# Substitutions in a minibinder against a Caenorhabditis DUF38 protein

The binder covers a surface near the C-terminus of a DUF38 domain-containing protein from Caenorhabditis: an exposed strand, a short helix and the loops around them.

Target sequence: METLSLKIMYSDLIATIDDGVNEKVTLKDKSNVANQVKNYLSKRFLNEPTVGLEEISILLLSYHNPPQLPPNLPCTNWIIKCESYTPYVLDLLNSIPPNCDKLEIEIDNWSFKEIAGTEQVKTAKELSLKISDPGIELGVSEEQIQNFEAVKLYLNGVKKR

Starting binder: HDESEEVMFKLGGRRAVILASRRGIDVVAQSERILEDAQFLISALARKYGVFRPEDIRVRIEP

The binder's first strand pairs with the target backbone from V151 to G157, while its helix lies against target E142, I145 and Q146. Residues numbered above 100 always belong to the target, the rest to the binder. Every structure and change in binding here is computed, not measured.

Each design is compared with the template, the best design so far, and its substitutions carry forward only if it improves on that template.

## L11H and L41D

Binder L11 rests on target G157, V158 and K159, and L41 on I145 and L155. Do L11H and L41D sacrifice binding strength?

Prediction: Yes, severely. The binder cannot be placed reliably. Burying a charge against I145 and L155 is a likely cause, though H11 may contribute.

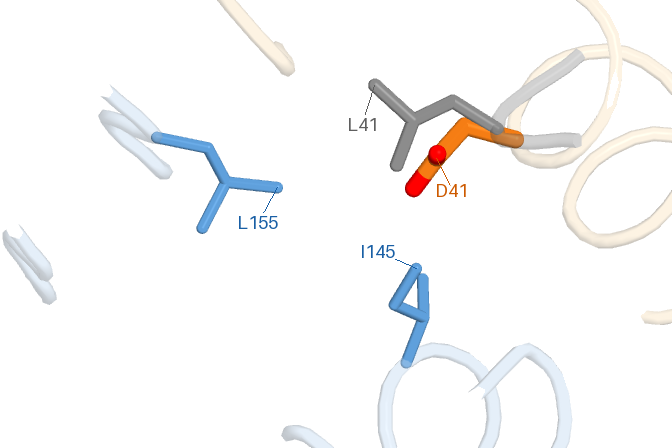
L41D overlaid on the template's pose, with the old side chain gray, the new one orange, and target I145 and L155 blue. Throughout, dashed lines are the polar contacts of just the one model drawn; the discussion ignores those that don't recur across predictions.

## E5W and S43K

Strand residue E5 contacts target V151, while helix residue S43 grazes E142. Tighter or looser binding after E5W and S43K?

Prediction: Much looser. Yet W5 meets F148, A150 and V151, and K43 forms a salt bridge with E142. These apparently favorable contacts do not explain the loss.

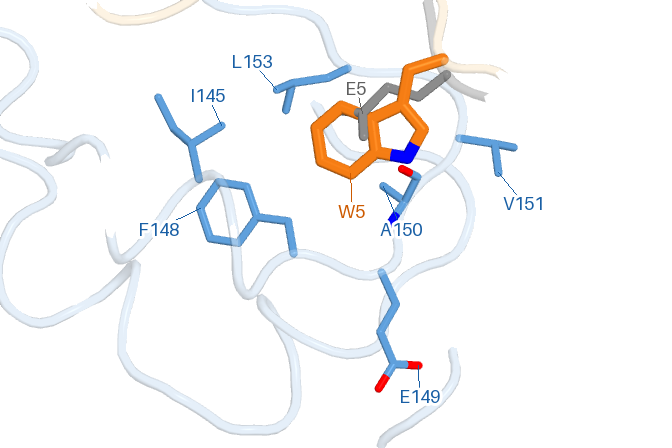
E5W beside target F148, A150 and V151.

## M8H and K10I

On the binder's pairing strand, M8 lies against target Y154 and K10 against N156. Weaker or stronger: the binder with M8H and K10I?

Prediction: Stronger, and both join the template. Their partners and backbone hydrogen bonds are unchanged. Isoleucine's preference for strands may help, as may histidine's ring beside Y154, but neither is tested alone.

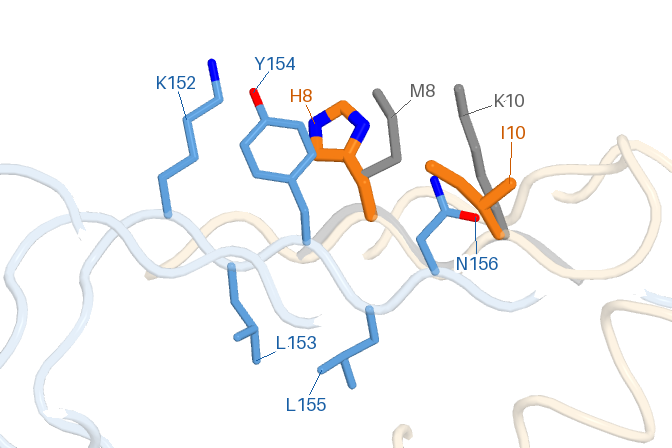
M8H and K10I beside target Y154 and N156.

## I10T and K48R

I10 touches target N156, while helix residue K48 contacts Q146 and hydrogen-bonds to the F148 backbone. What would you expect from I10T and K48R?

Prediction: Expect much weaker binding. T10 keeps the same contacts, and R48 adds hydrogen bonds to the I145 and Q146 backbones, so the contacts offer no clear cause.

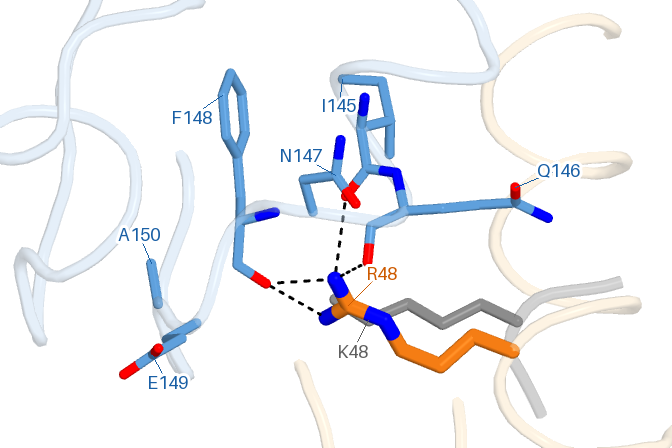
K48R beside target I145, Q146 and F148.

## G12R and D37N

Loop residue G12 brushes target G157 through K159, and helix residue D37 has no regular partner. What do G12R and D37N do to affinity?

Prediction: They reduce it. R12 reaches P134 and N37 grazes K159, but L11 loses K159. Perhaps the loop needs glycine's flexibility, or the acidic D37 suits the nearby lysine.

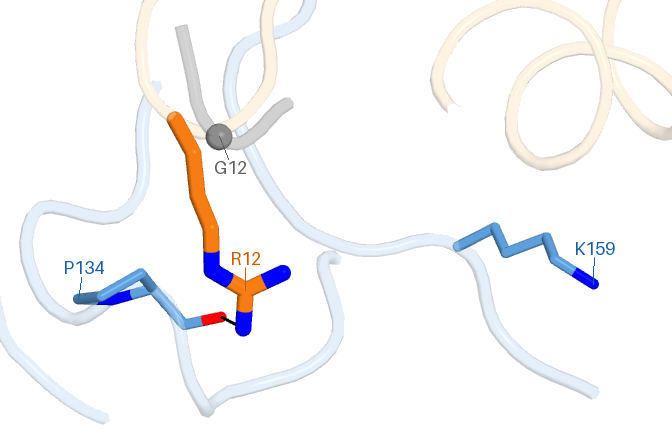
G12R with target P134 and K159.

## F9L and R47A

Strand residue F9 skims target L138 and L155, while helix residue R47 forms a salt bridge with E142. Are F9L and R47A harmful or helpful to the complex?

Prediction: Helpful, and both carry forward. L9 settles against L155, while A47 gives up the salt bridge and only brushes Q146. A better hydrophobic fit may outweigh an ion pair, which is often worth little when exposed to water.

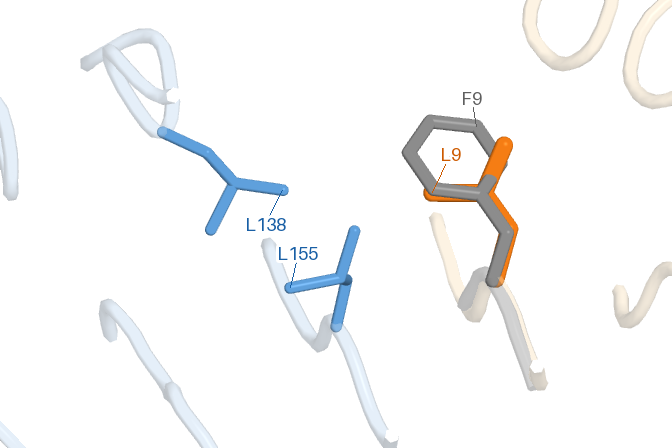
F9L with target L138 and L155.

## S4W and V7L

Loop residue S4 lightly touches target V151, and strand residue V7 sits against L153. Do S4W and V7L sacrifice binding strength?

Prediction: Yes, strength falls. Neither larger side chain finds a new partner, and the template's salt bridge from D37 to K159 disappears. Leucine may support the strand less well than valine, or W4 may be left exposed.

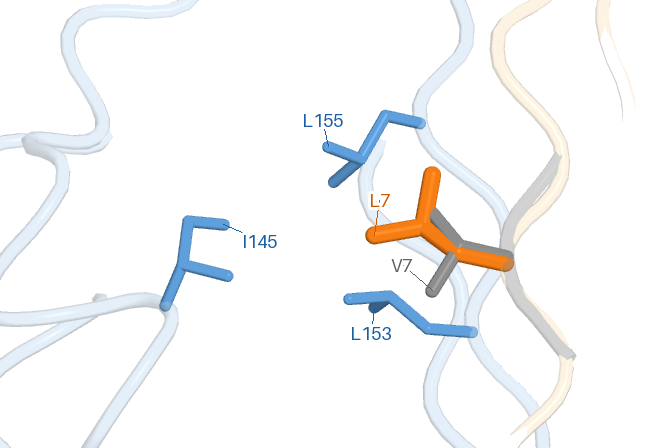
V7L beside target I145, L153 and L155.

## D2P and F40W

D2, in the opening loop, makes no lasting contact, and helix residue F40 leans on target E142. Tighter or looser binding after D2P and F40W?

Prediction: Tighter, and both enter the template. P2 rests on E149 and V151, W40 spans V140, I145, K159 and K160, and binder L45 now meets I145. Added packing at either end of the site could account for the gain.

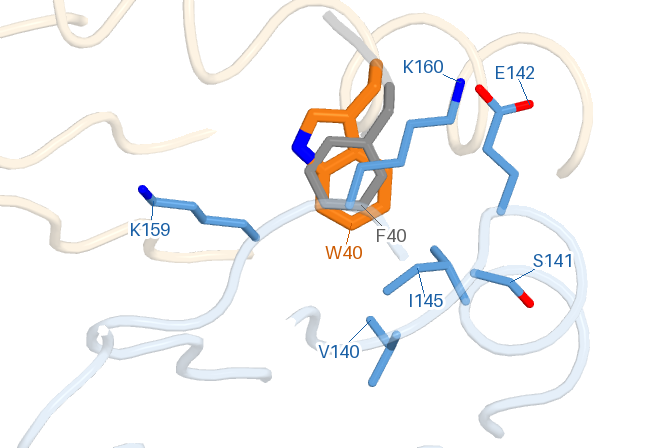
F40W among target V140, I145, K159 and K160.

## S4E and I10N

S4 just reaches target V151, and I10 lies against N156. Weaker or stronger: the binder with S4E and I10N?

Prediction: Neither. Both new residues keep the old contacts. Position 10 bonds to L155 and G157 through its backbone, which may explain why asparagine can stand in.

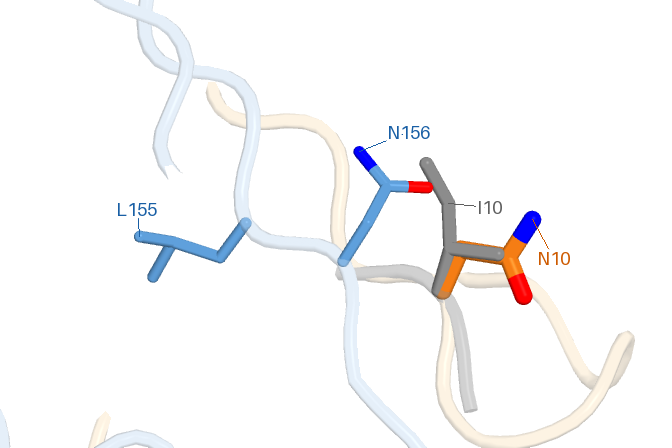
I10N beside target L155 and N156.

## S4T and K48R

S4 skirts target V151, while K48 contacts Q146 and hydrogen-bonds to the I145 and F148 backbones. What would you expect from S4T and K48R?

Prediction: Expect far weaker binding. Both positions keep their partners, but W40 loses V140 and K159, and A44 loses I145. K48R has now accompanied large losses in different pairings, suggesting that its bulkier tip unsettles the helix.

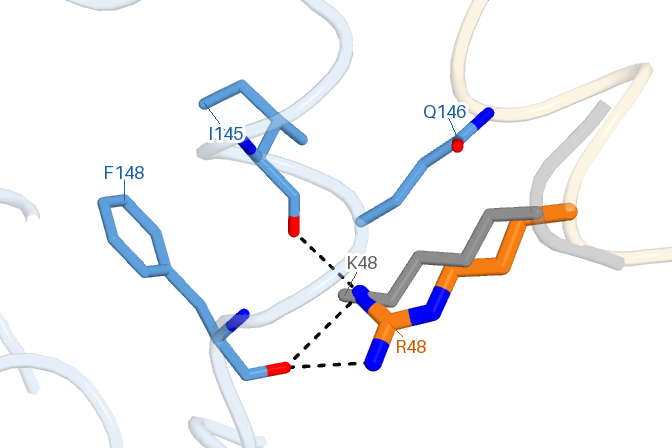
K48R with target I145, Q146 and F148.

## I10M and R15L

I10 contacts target N156, and R15, on the second strand, grazes Y154. What do I10M and R15L do to affinity?

Prediction: They leave it about the same. M10 preserves the strand pairing and the N156 contact, while L15 has no consistent partner. The arginine's glancing contact probably contributes little.

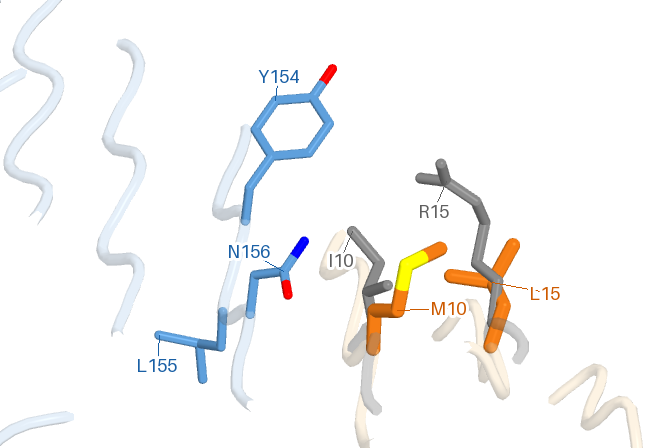
I10M and R15L with target Y154, L155 and N156.

## V7G and A44Q

V7 lies on target L153, and helix residue A44 sits against E142 and I145. Are V7G and A44Q harmful or helpful?

Prediction: Very harmful. No dependable bound arrangement emerges. Glycine removes a hydrophobic side chain and may loosen the strand, while glutamine may not fit where alanine does.

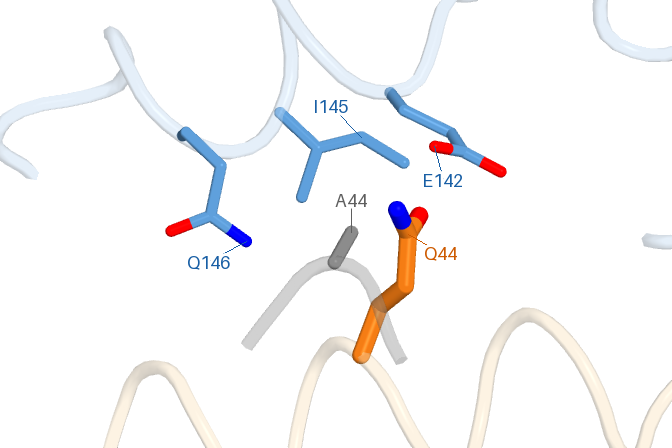
A44Q beside target E142, I145 and Q146.

## S4A and L41K

S4 is in slight contact with target V151, and L41 nestles against I145 and L155. Do S4A and L41K sacrifice binding strength?

Prediction: Yes, a great deal. The binder's placement becomes uncertain, as in the design carrying L41D. This hydrophobic patch seems to reject charge of either sign.

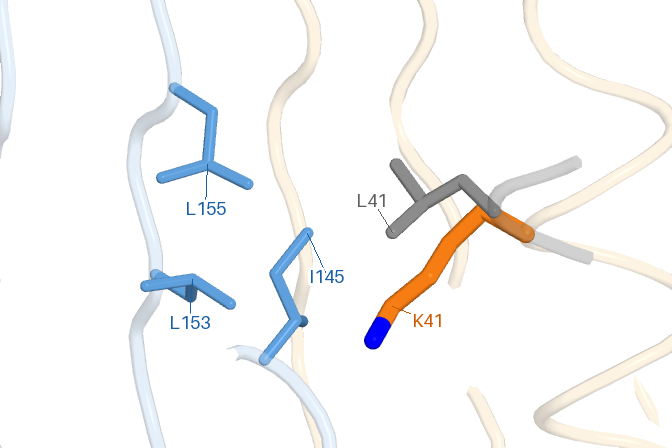
L41K with target I145, L153 and L155.

## I10N and E32P

I10 rests on target N156, while helix residue E32 has no stable contact. Tighter or looser binding after I10N and E32P?

Prediction: Neither, really. N10 maintains the pairing, and P32 stays off the target. Proline usually disrupts helices, but may be tolerated here because it lies outside the contacting stretch.

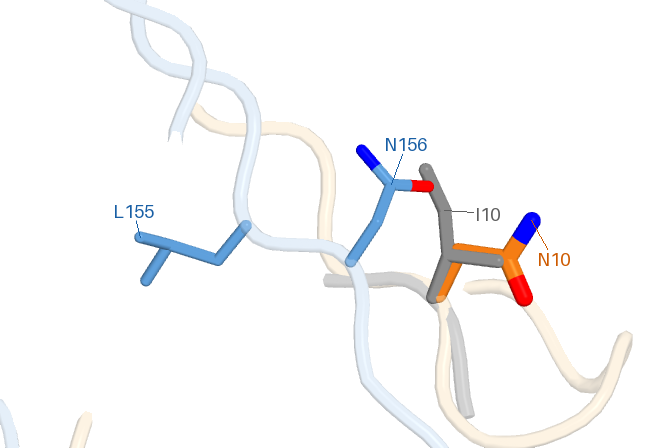
I10N with target L155 and N156.

## E6I and W40L

E6 pairs through its backbone with target V151 and L153, and W40 covers V140, I145, K159 and K160. Weaker or stronger: the binder with E6I and W40L?

Prediction: Much weaker. The complex has no trustworthy geometry. Leucine may be too small to replace an aromatic ring, or the loss of E6's charge near target K152 may matter.

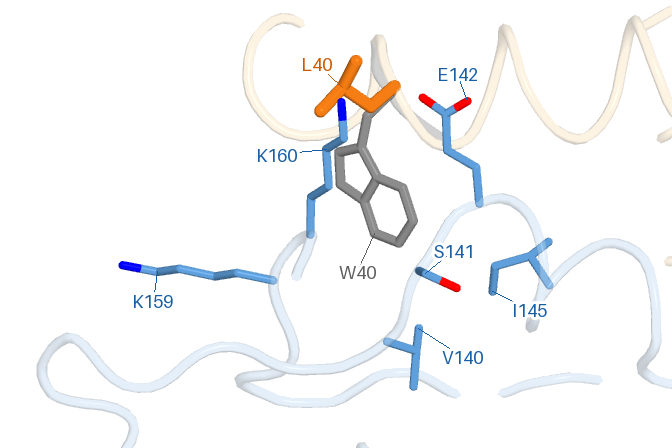
W40L overlaid on the template's pose, with target V140, I145, K159 and K160.

## H8I and L9Y

H8 lies against target Y154, and in this template L9 only brushes L155 and V158. What would you expect from H8I and L9Y?

Prediction: Expect roughly unchanged binding. I8 keeps Y154, while Y9 contacts L155 and hydrogen-bonds to the G157 backbone. W40 loses V140 and K160, so gains and losses may cancel.

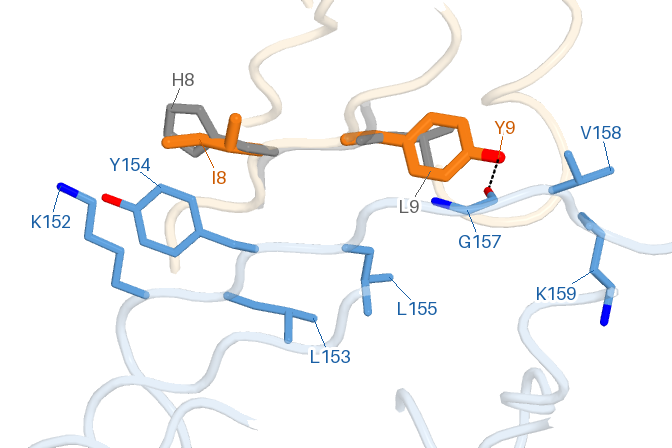
H8I and L9Y with target Y154, L155 and G157.

## E5M and I10N

E5 touches target V151, and I10 touches N156. What do E5M and I10N do to affinity?

Prediction: They leave it essentially alone. M5 shifts to F148 and L153, and N10 adds a hydrogen bond to N156. That bond may simply replace one to water, bringing little net benefit.

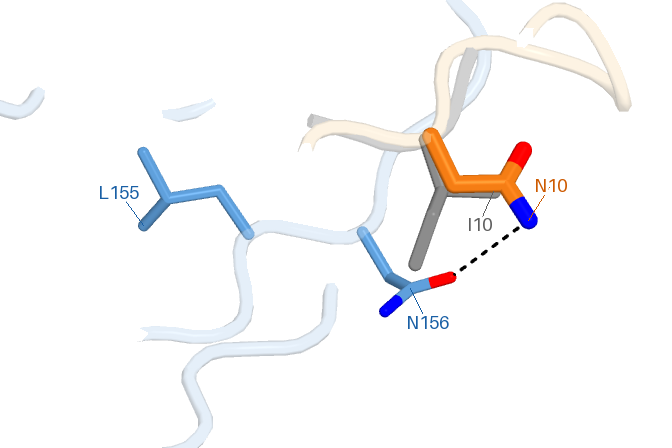
I10N next to target L155 and N156.

## I10N and W40F

I10 sits on target N156, while W40 reaches V140, I145, K159 and K160. Are I10N and W40F harmful or helpful?

Prediction: Neither; roughly neutral. N10 retains its backbone bonds, and F40 returns to E142. Since I10N appears neutral elsewhere, either ring probably serves at position 40, and D2P may have supplied much of the earlier gain.

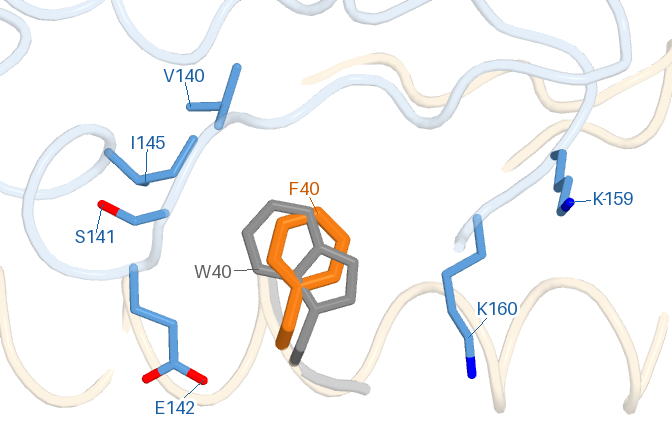
W40F among target V140, E142, I145 and K159.

## E5Q and L41Y

E5 contacts target V151, and L41 fits against I145 and L155. Do E5Q and L41Y sacrifice binding strength?

Prediction: Yes, heavily. Q5 hydrogen-bonds to the A150 backbone and Y41 keeps leucine's partners, but A44 and L45 both lose I145. Tyrosine may wedge the helix away, although E5Q cannot be excluded.

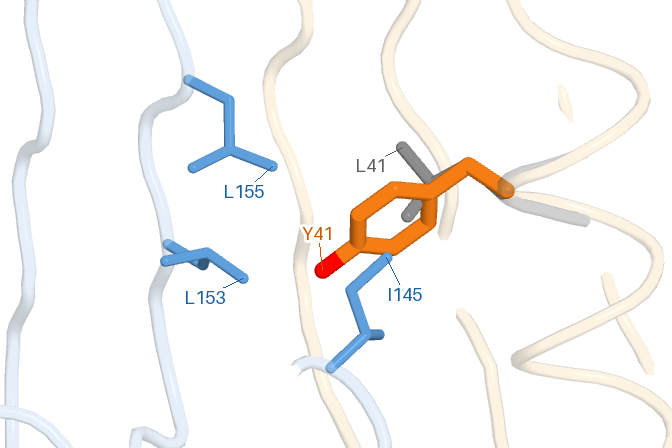
L41Y beside target I145, L153 and L155.

## What this target wants from a binder

The best design carries D2P, M8H, F9L, K10I, F40W and R47A, and is predicted to bind far better than the start.

Final binder: HPESEEVHLILGGRRAVILASRRGIDVVAQSERILEDAQWLISALAAKYGVFRPEDIRVRIEP

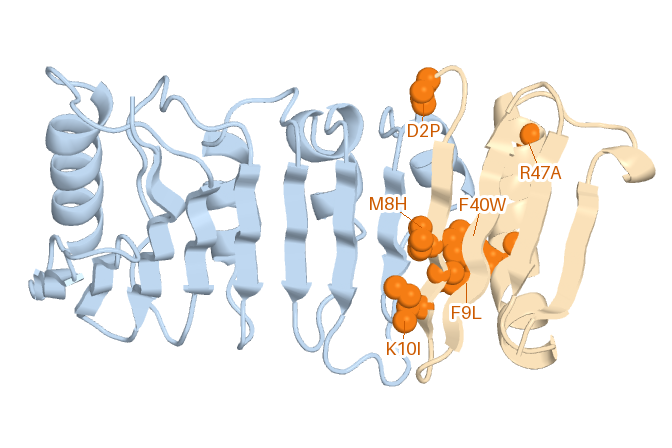
The final complex, with the target pale blue, the binder pale orange and side chains that differ from the start as orange spheres.

The predictions favor a binder strand whose positions 6, 8 and 10 pair with the target backbone from V151 to G157. Along it, they favor valine at 7 against L153 and leucines at 9 and 11, with proline at 2 reaching E149 and V151. Position 10 accepts isoleucine, methionine or asparagine, and isoleucine at 8 with tyrosine at 9 is also tolerated.

On the helix, they favor an aromatic ring at 40, leucine at 41 against I145 and L155, a small alanine at 44, leucine at 45, and lysine at 48 bonding to the target backbone. The salt bridge from position 47 appears dispensable.

Because substitutions come in pairs, individual blame remains an inference. Still, the predictions argue against charge or extra bulk at 41, arginine at 48, tryptophan at 5 with lysine at 43, and glycine at 7 with glutamine at 44. Close fit around target I145, L153 and L155 appears to matter more than adding contacts.